# Changes to a minibinder against an actinomycete DNA-binding domain protein

The target is the methylated-DNA-[protein]-cysteine S-methyltransferase DNA binding domain-containing protein from Actinomycetes.

Target sequence: MDEERTELAELVLDVADQVPPGLATTYGLVAEAVRALTGHGHPRHVGSVMAAYGAEVPWWRVVRADGTLPRQLRGRALEHYRAEGTPLSLLVPVRVDLERALWDAPARWHAPATTGETHA

Starting binder: GIEPYVKELEKQHKALLEEEYDSIEEIKAAFKGVTNVLFDHAVARLKAAGKATPEVIEELRKAFEKLLEKQLGKAIKKFLNQ

The predicted pose of the binder on its target:
Amino acid sequence: MDEERTELAELVLDVADQVPPGLATTYGLVAEAVRALTGHGHPRHVGSVMAAYGAEVPWWRVVRADGTLPRQLRGRALEHYRAEGTPLSLLVPVRVDLERALWDAPARWHAPATTGETHA
Amino acid sequence: GIEPYVKELEKQHKALLEEEYDSIEEIKAAFKGVTNVLFDHAVARLKAAGKATPEVIEELRKAFEKLLEKQLGKAIKKFLNQ
């Protein structure tokens, strides 16, 4: 694995990794959660992190605000949604039913202890 | 019977044929994924109705596999001809 990813990227991946099976969050909510901790966080950056490193986390659980994924990922996500029982509002194109499946990342994320700080 | 579930699968396969794809792998994932999700939904509905015998489930599986093979082949042919 590359030796250094930004701390911000690691936090994005940590949020994504905590989304429970059968639920989903959004790029915007991930950004909001990380921004609440660090003062930094943008949906565009979350998208870039997911594009670069998303294979390491349950990427199908992080969707657009309308419940969709980028087109090329949709077919691959279906088996994950099937296995986890994720509510879908539409099958073609696949759309997660966020009214039933939403994981509110800002409210639910267990953020790591502040890094490099002197908390005992 | 199983005919309403086969008709629903055919409807969703037709919707998939209208989508754009960048590779055969993407087409396979989309068609197989939709087919598998609808199969599970149909089995759940049959169980709720008290109609999910092994014979009915196998009939459903064979019908779904046959339709998938036909429609996946159609989608791949369309992709290769563009």

All structures and effects on binding here are computed predictions, not measurements.

## 1. E26Q, G33L, V37F

Predicted binding after E26Q, G33L and V37F drops far below that of the starting design, which remains the incumbent. Originally, binder E26 forms a salt bridge with target R71, G33 grazes target L78 and E79, and V37 rests against target R82 and L91. The mutant cannot be placed reliably on the target. Lost charge pairing or added bulk could be responsible.

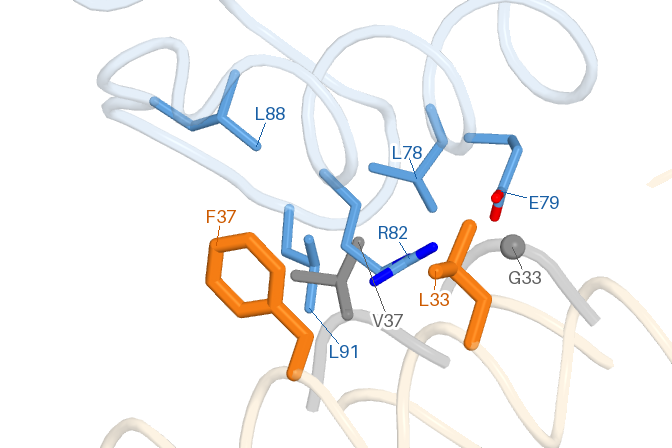
V37F and G33L near target L78, E79, R82 and L91, with old side chains gray, new ones orange and target residues blue. Each close-up shows one of several predicted models, with close polar atoms joined by dashes; the discussion ignores those that don't recur across predictions.

## 2. A29D

With A29D in place, the binder is predicted to underperform the incumbent by a wide margin. A29, in the binder's second helix, lies against target G75 and R76, and the mutant has no dependable binding mode. A carboxylate may be hard to accommodate there, at least in this sequence background.

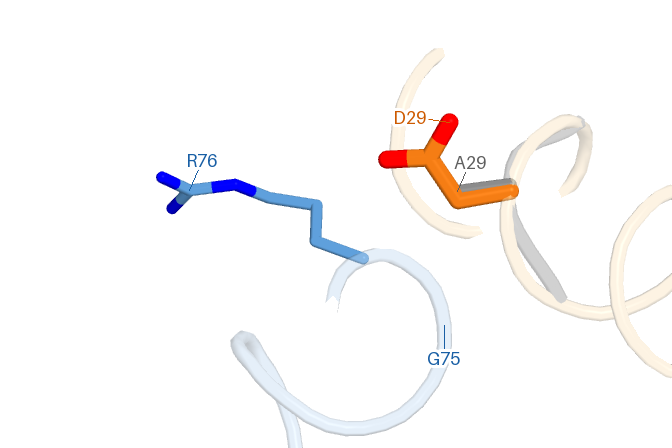
A29D beside target G75 and R76, with the mutant laid onto the earlier pose.

## 3. A30S, N36I, L38E

Together, A30S, N36I and L38E render the modelled binder far less sticky toward the target. In the incumbent, A30 skims target G75 and L78, N36 hydrogen-bonds to target E79 and touches R82, and L38 meets target L91. The mutant's placement is uncertain. Putting a charge beside a nonpolar leucine is a plausible cost, though L38E is not tested alone.

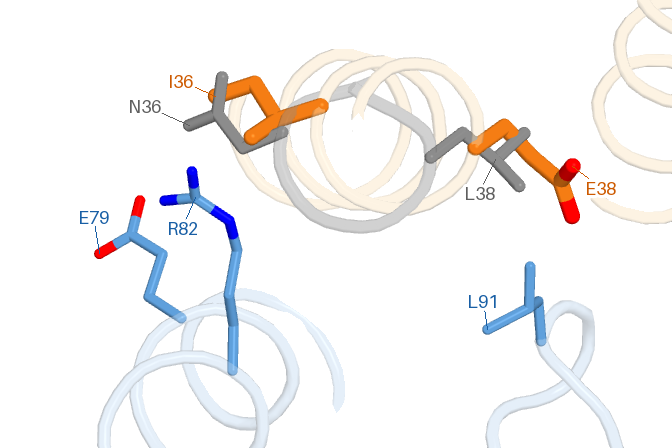
N36I and L38E with target E79, R82 and L91.

## 4. D40G

Per the model, binding after D40G moves sharply downward. Binder D40 lies against target R82 and forms a salt bridge with it, and without that side chain no convincing complex emerges. Glycine removes the charge pair and may also loosen the second helix.

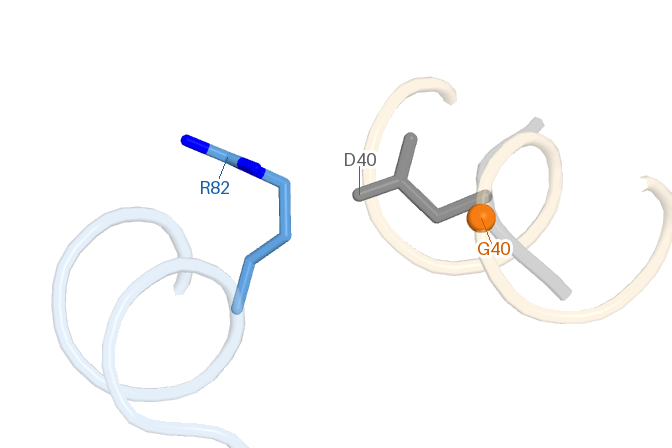
D40G next to target R82.

## 5. A30N

With A30N, the binder far outperforms the incumbent in predicted binding. Where alanine only brushes target G75 and L78, asparagine settles against G75. Glycine leaves the target's helical backbone exposed, which may suit a small polar amide. Elsewhere, binder Q12 loses contact with target V92, and binder V34 with L91 and V92. This mutant becomes the incumbent.

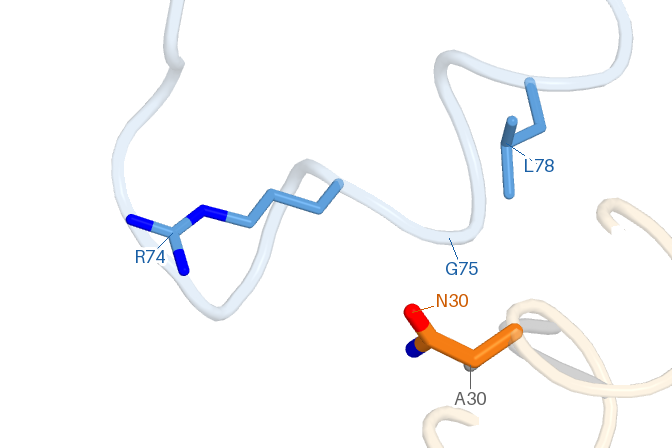
A30N with target R74, G75 and L78.

## 6. E20Y

E20Y leaves the modelled binder about as sticky as the incumbent and is not kept. This binder loop position hydrogen-bonds to target R71 through the backbone, a bond that survives the swap. Tyrosine also leans on R71, and binder Q12 and V34 regain target V92, without evident benefit.

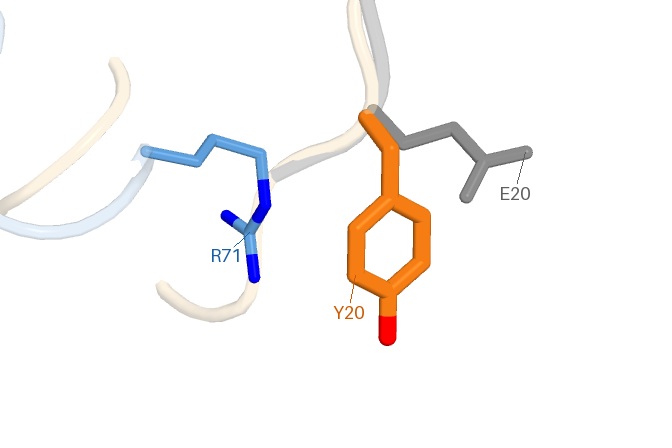
E20Y beside target R71.

## 7. K14R, N30L, N36D

Computed binding after K14R, N30L and N36D falls steeply. Binder position 14 has no lasting target contact either way. L30 touches target R74 as well as G75, D36 adds a salt bridge to target R82, and the original contacts of binder Q12 and V34 return. These gains do not explain the fall. Losing the amide at position 30 is one possible cause.

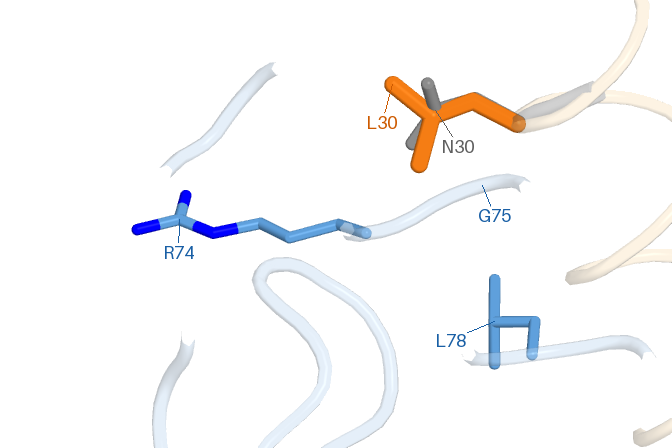
N30L with target R74, G75 and L78.

## 8. Y21A

With Y21A in place, the binder is expected to underperform the incumbent. This loop position hardly reaches target R71 before or after. Binder N30 trades its packing against target G75 for a hydrogen bond to that residue's backbone, while binder E20 gains a salt bridge to R71 and Q12 meets target V92. The tyrosine may matter indirectly, by shaping the loop.

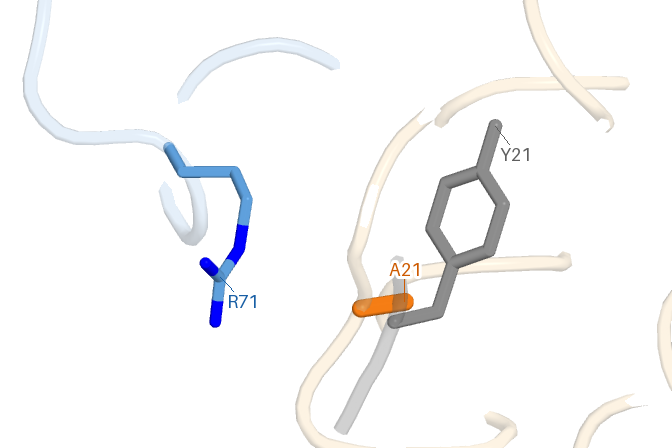
Y21A near target R71.

## 9. L16F, E20Y, D22Y

L16F, E20Y and D22Y make the binder far less sticky in the prediction, with no trustworthy placement. In the incumbent, L16 contacts target V92, while E20 and D22 hold target R71 by a backbone hydrogen bond and a salt bridge, respectively. Since E20Y alone is neutral, suspicion falls on the bulkier F16, the lost D22 charge, or the combination.

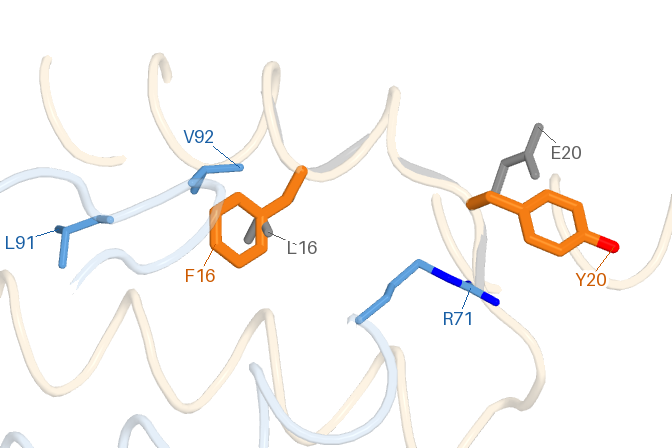
L16F and E20Y with target R71, L91 and V92, the mutant laid onto the earlier pose.

## 10. N36G

Per the model, binding after N36G moves neither up nor down appreciably, and the incumbent stays. Binder N36 rests against target R82, whereas glycine engages it through a backbone hydrogen bond. The asparagine side chain therefore appears dispensable.

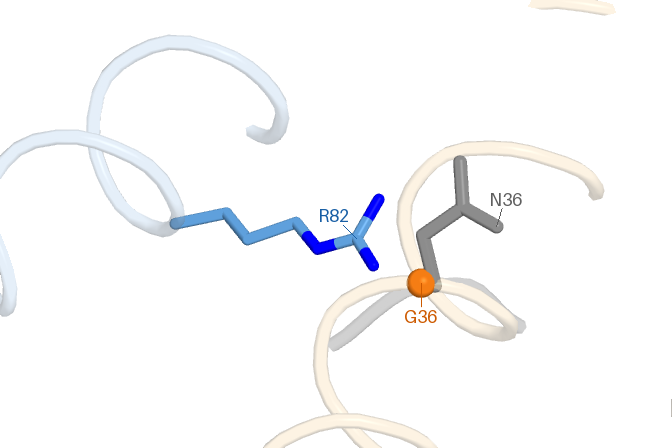
N36G beside target R82.

## 11. E20Q, G33I, D40E

Carrying E20Q, G33I and D40E, the binder trails the incumbent in predicted binding. Q20 exchanges the backbone bond to target R71 for contact with Q72, I33 presses on target L78, E79 and R82, and E40 keeps the R82 salt bridge.

The binder shifts. Its E18 and N30 gain hydrogen bonds and E26 reaches target R76, but A29 leaves target G75, and both D22 and E26 lose their salt bridges to R71. Bulk replacing glycine may push the helix aside, though no change is isolated.

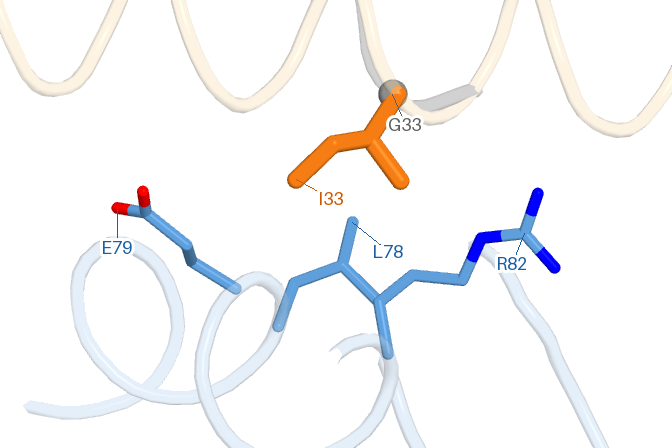
G33I with target L78, E79 and R82, the old binder laid onto the new pose.

## 12. A29D, N30F, A49K

A29D, N30F and A49K render the modelled binder much less sticky. Binder D29 keeps contact with target G75, F30 spreads across target R74 and G75, and position 49 stays off the interface. The contacts show no clear defect, but as in mutant 7, a large loss accompanies a hydrophobic replacement for N30.

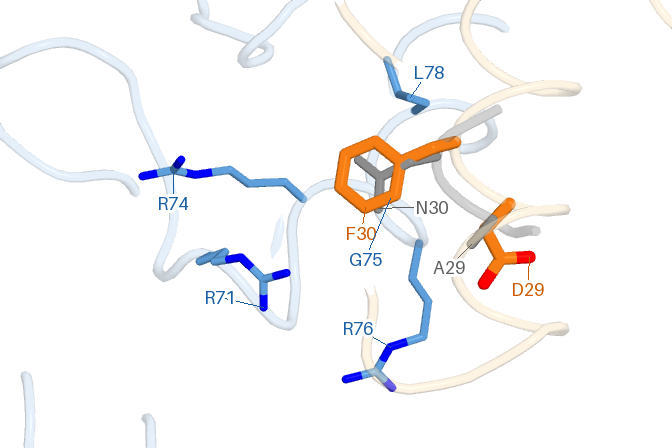
N30F and A29D with target R71, R74, G75, R76 and L78.

## 13. A15F, Y21T, V37W

Predicted binding after A15F, Y21T and V37W moves far downward. Binder F15 still meets target V92, and T21 remains at the fringe of target R71. W37 adds target L78 and L88 to the existing R82 and L91 contacts. Binder Q12, E20 and E26 gain contacts too, but N30 no longer lies against target G75. An oversized tryptophan or the loss of Y21 could contribute.

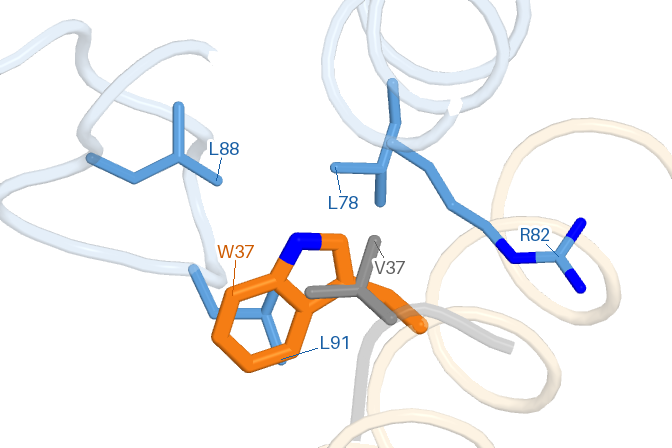
V37W among target L78, R82, L88 and L91.

## 14. V37Y

With V37Y alone, the binder falls far short of the incumbent in computed binding. Tyrosine keeps target R82 and L91 and reaches L88, while binder Q12, E20 and E26 gain contacts with target V92, R71 and Q72, respectively. Phenylalanine, tryptophan and tyrosine at position 37 all accompany large losses, suggesting that this patch accommodates rings poorly.

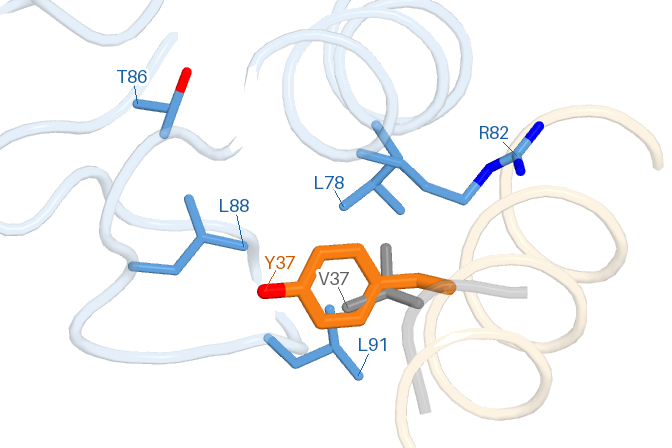
V37Y among target L78, R82, T86, L88 and L91.

## 15. E20D, A29D, N36G

E20D, A29D and N36G leave predicted stickiness about the same, and the incumbent stands. Binder D20 retains the backbone bond to target R71, D29 stays against target G75, and G36 again makes a backbone bond to target R82. A29D is thus tolerated here, unlike in mutant 2, perhaps because N30 now steadies this stretch of helix.

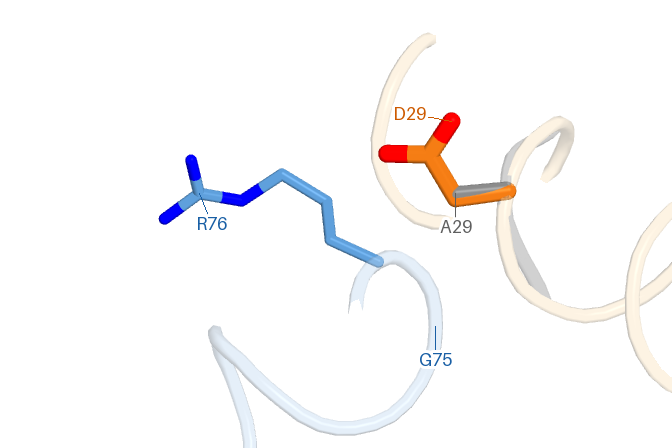
A29D beside target G75 and R76.

## 16. A29I

Per the model, binding after A29I moves downward. Isoleucine reaches target R76 in addition to G75. Binder N30 gains a hydrogen bond to the G75 backbone, and binder Q12 and V34 pick up target V92 and L91, respectively. The added contacts do not account for the decline, although a branched hydrophobe may fit this shallow spot poorly.

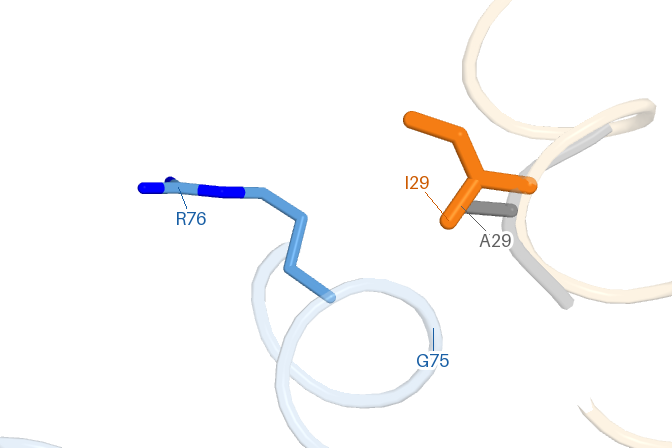
A29I beside target G75 and R76.

## 17. A15L, A29D, V37I

With A15L, A29D and V37I in place, the binder is predicted to outperform the incumbent. Binder L15 and D29 keep their contacts with target V92 and G75, respectively, while I37 adds target L78 to R82 and L91. Isoleucine extends valine by one carbon and may fill the patch without a ring's bulk, but the credit cannot be divided. All three changes join A30N in the new incumbent.

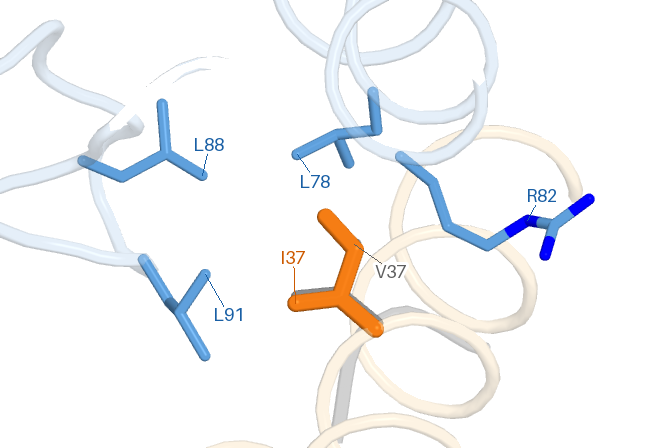
V37I among target L78, R82, L88 and L91.

## 18. V34G

V34G renders the modelled binder far less sticky and is not kept. In the incumbent, V34 sits against target V92, whereas glycine only skirts target L78 and L91. The change probably costs both nonpolar packing and stability in the second helix.

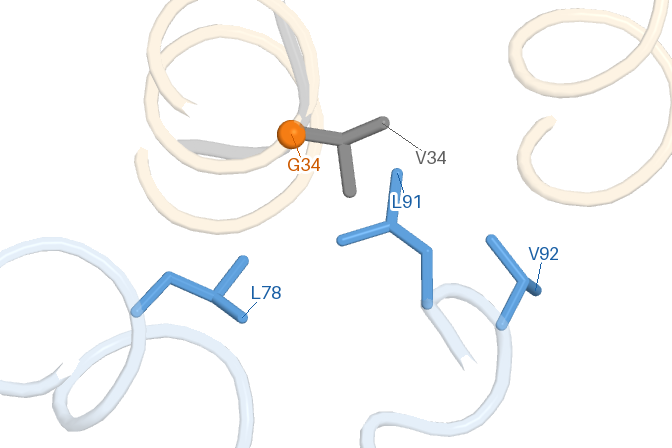
V34G with target L78, L91 and V92.

## The resulting design and what the target favors

The best design overall carries A15L, A29D, A30N and V37I. It has a confidently modelled interface and is predicted to bind far better than the starting design.

Final binder: GIEPYVKELEKQHKLLLEEEYDSIEEIKDNFKGVTNILFDHAVARLKAAGKATPEVIEELRKAFEKLLEKQLGKAIKKFLNQ

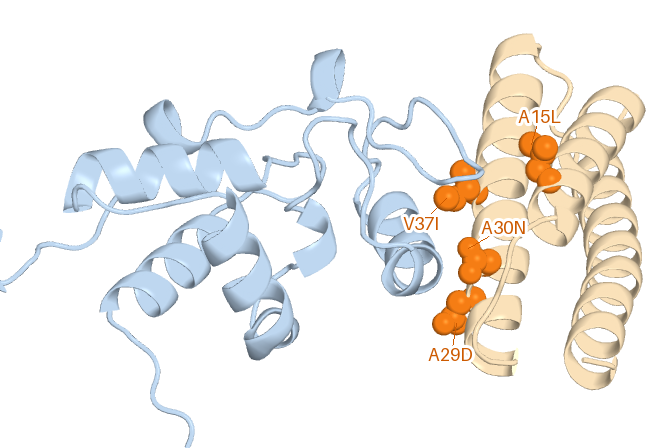
The whole final complex, with the target pale blue, the binder pale orange and side chains that differ from the start as orange spheres.

The predictions favor acidic side chains facing the target's arginines: binder D22 and E26 at R71, and D40 at R82. Of these, only D40 is tested alone. Against target G75 they favor asparagine at binder position 30, the only single change to bring a gain. Beside it, aspartate at 29 is tolerated only in designs that also carry N30.

Across target L78, L91 and V92, the predictions favor aliphatic side chains, supplied by binder L15, L16, V34, I37 and L38. Binder positions 20 and 36 are more forgiving, probably because their backbones can make the contact, while Y21 is worth keeping despite scarcely touching the target.

They disfavor aromatic rings at binder position 37, glycine at 34 or 40, and isoleucine at 29. Large hydrophobes at 30 or 33 also look unfavorable, though they appear only alongside other changes. Several mutants gain contacts yet lose predicted binding, so side chains that fit each patch seem to matter more than extra reach.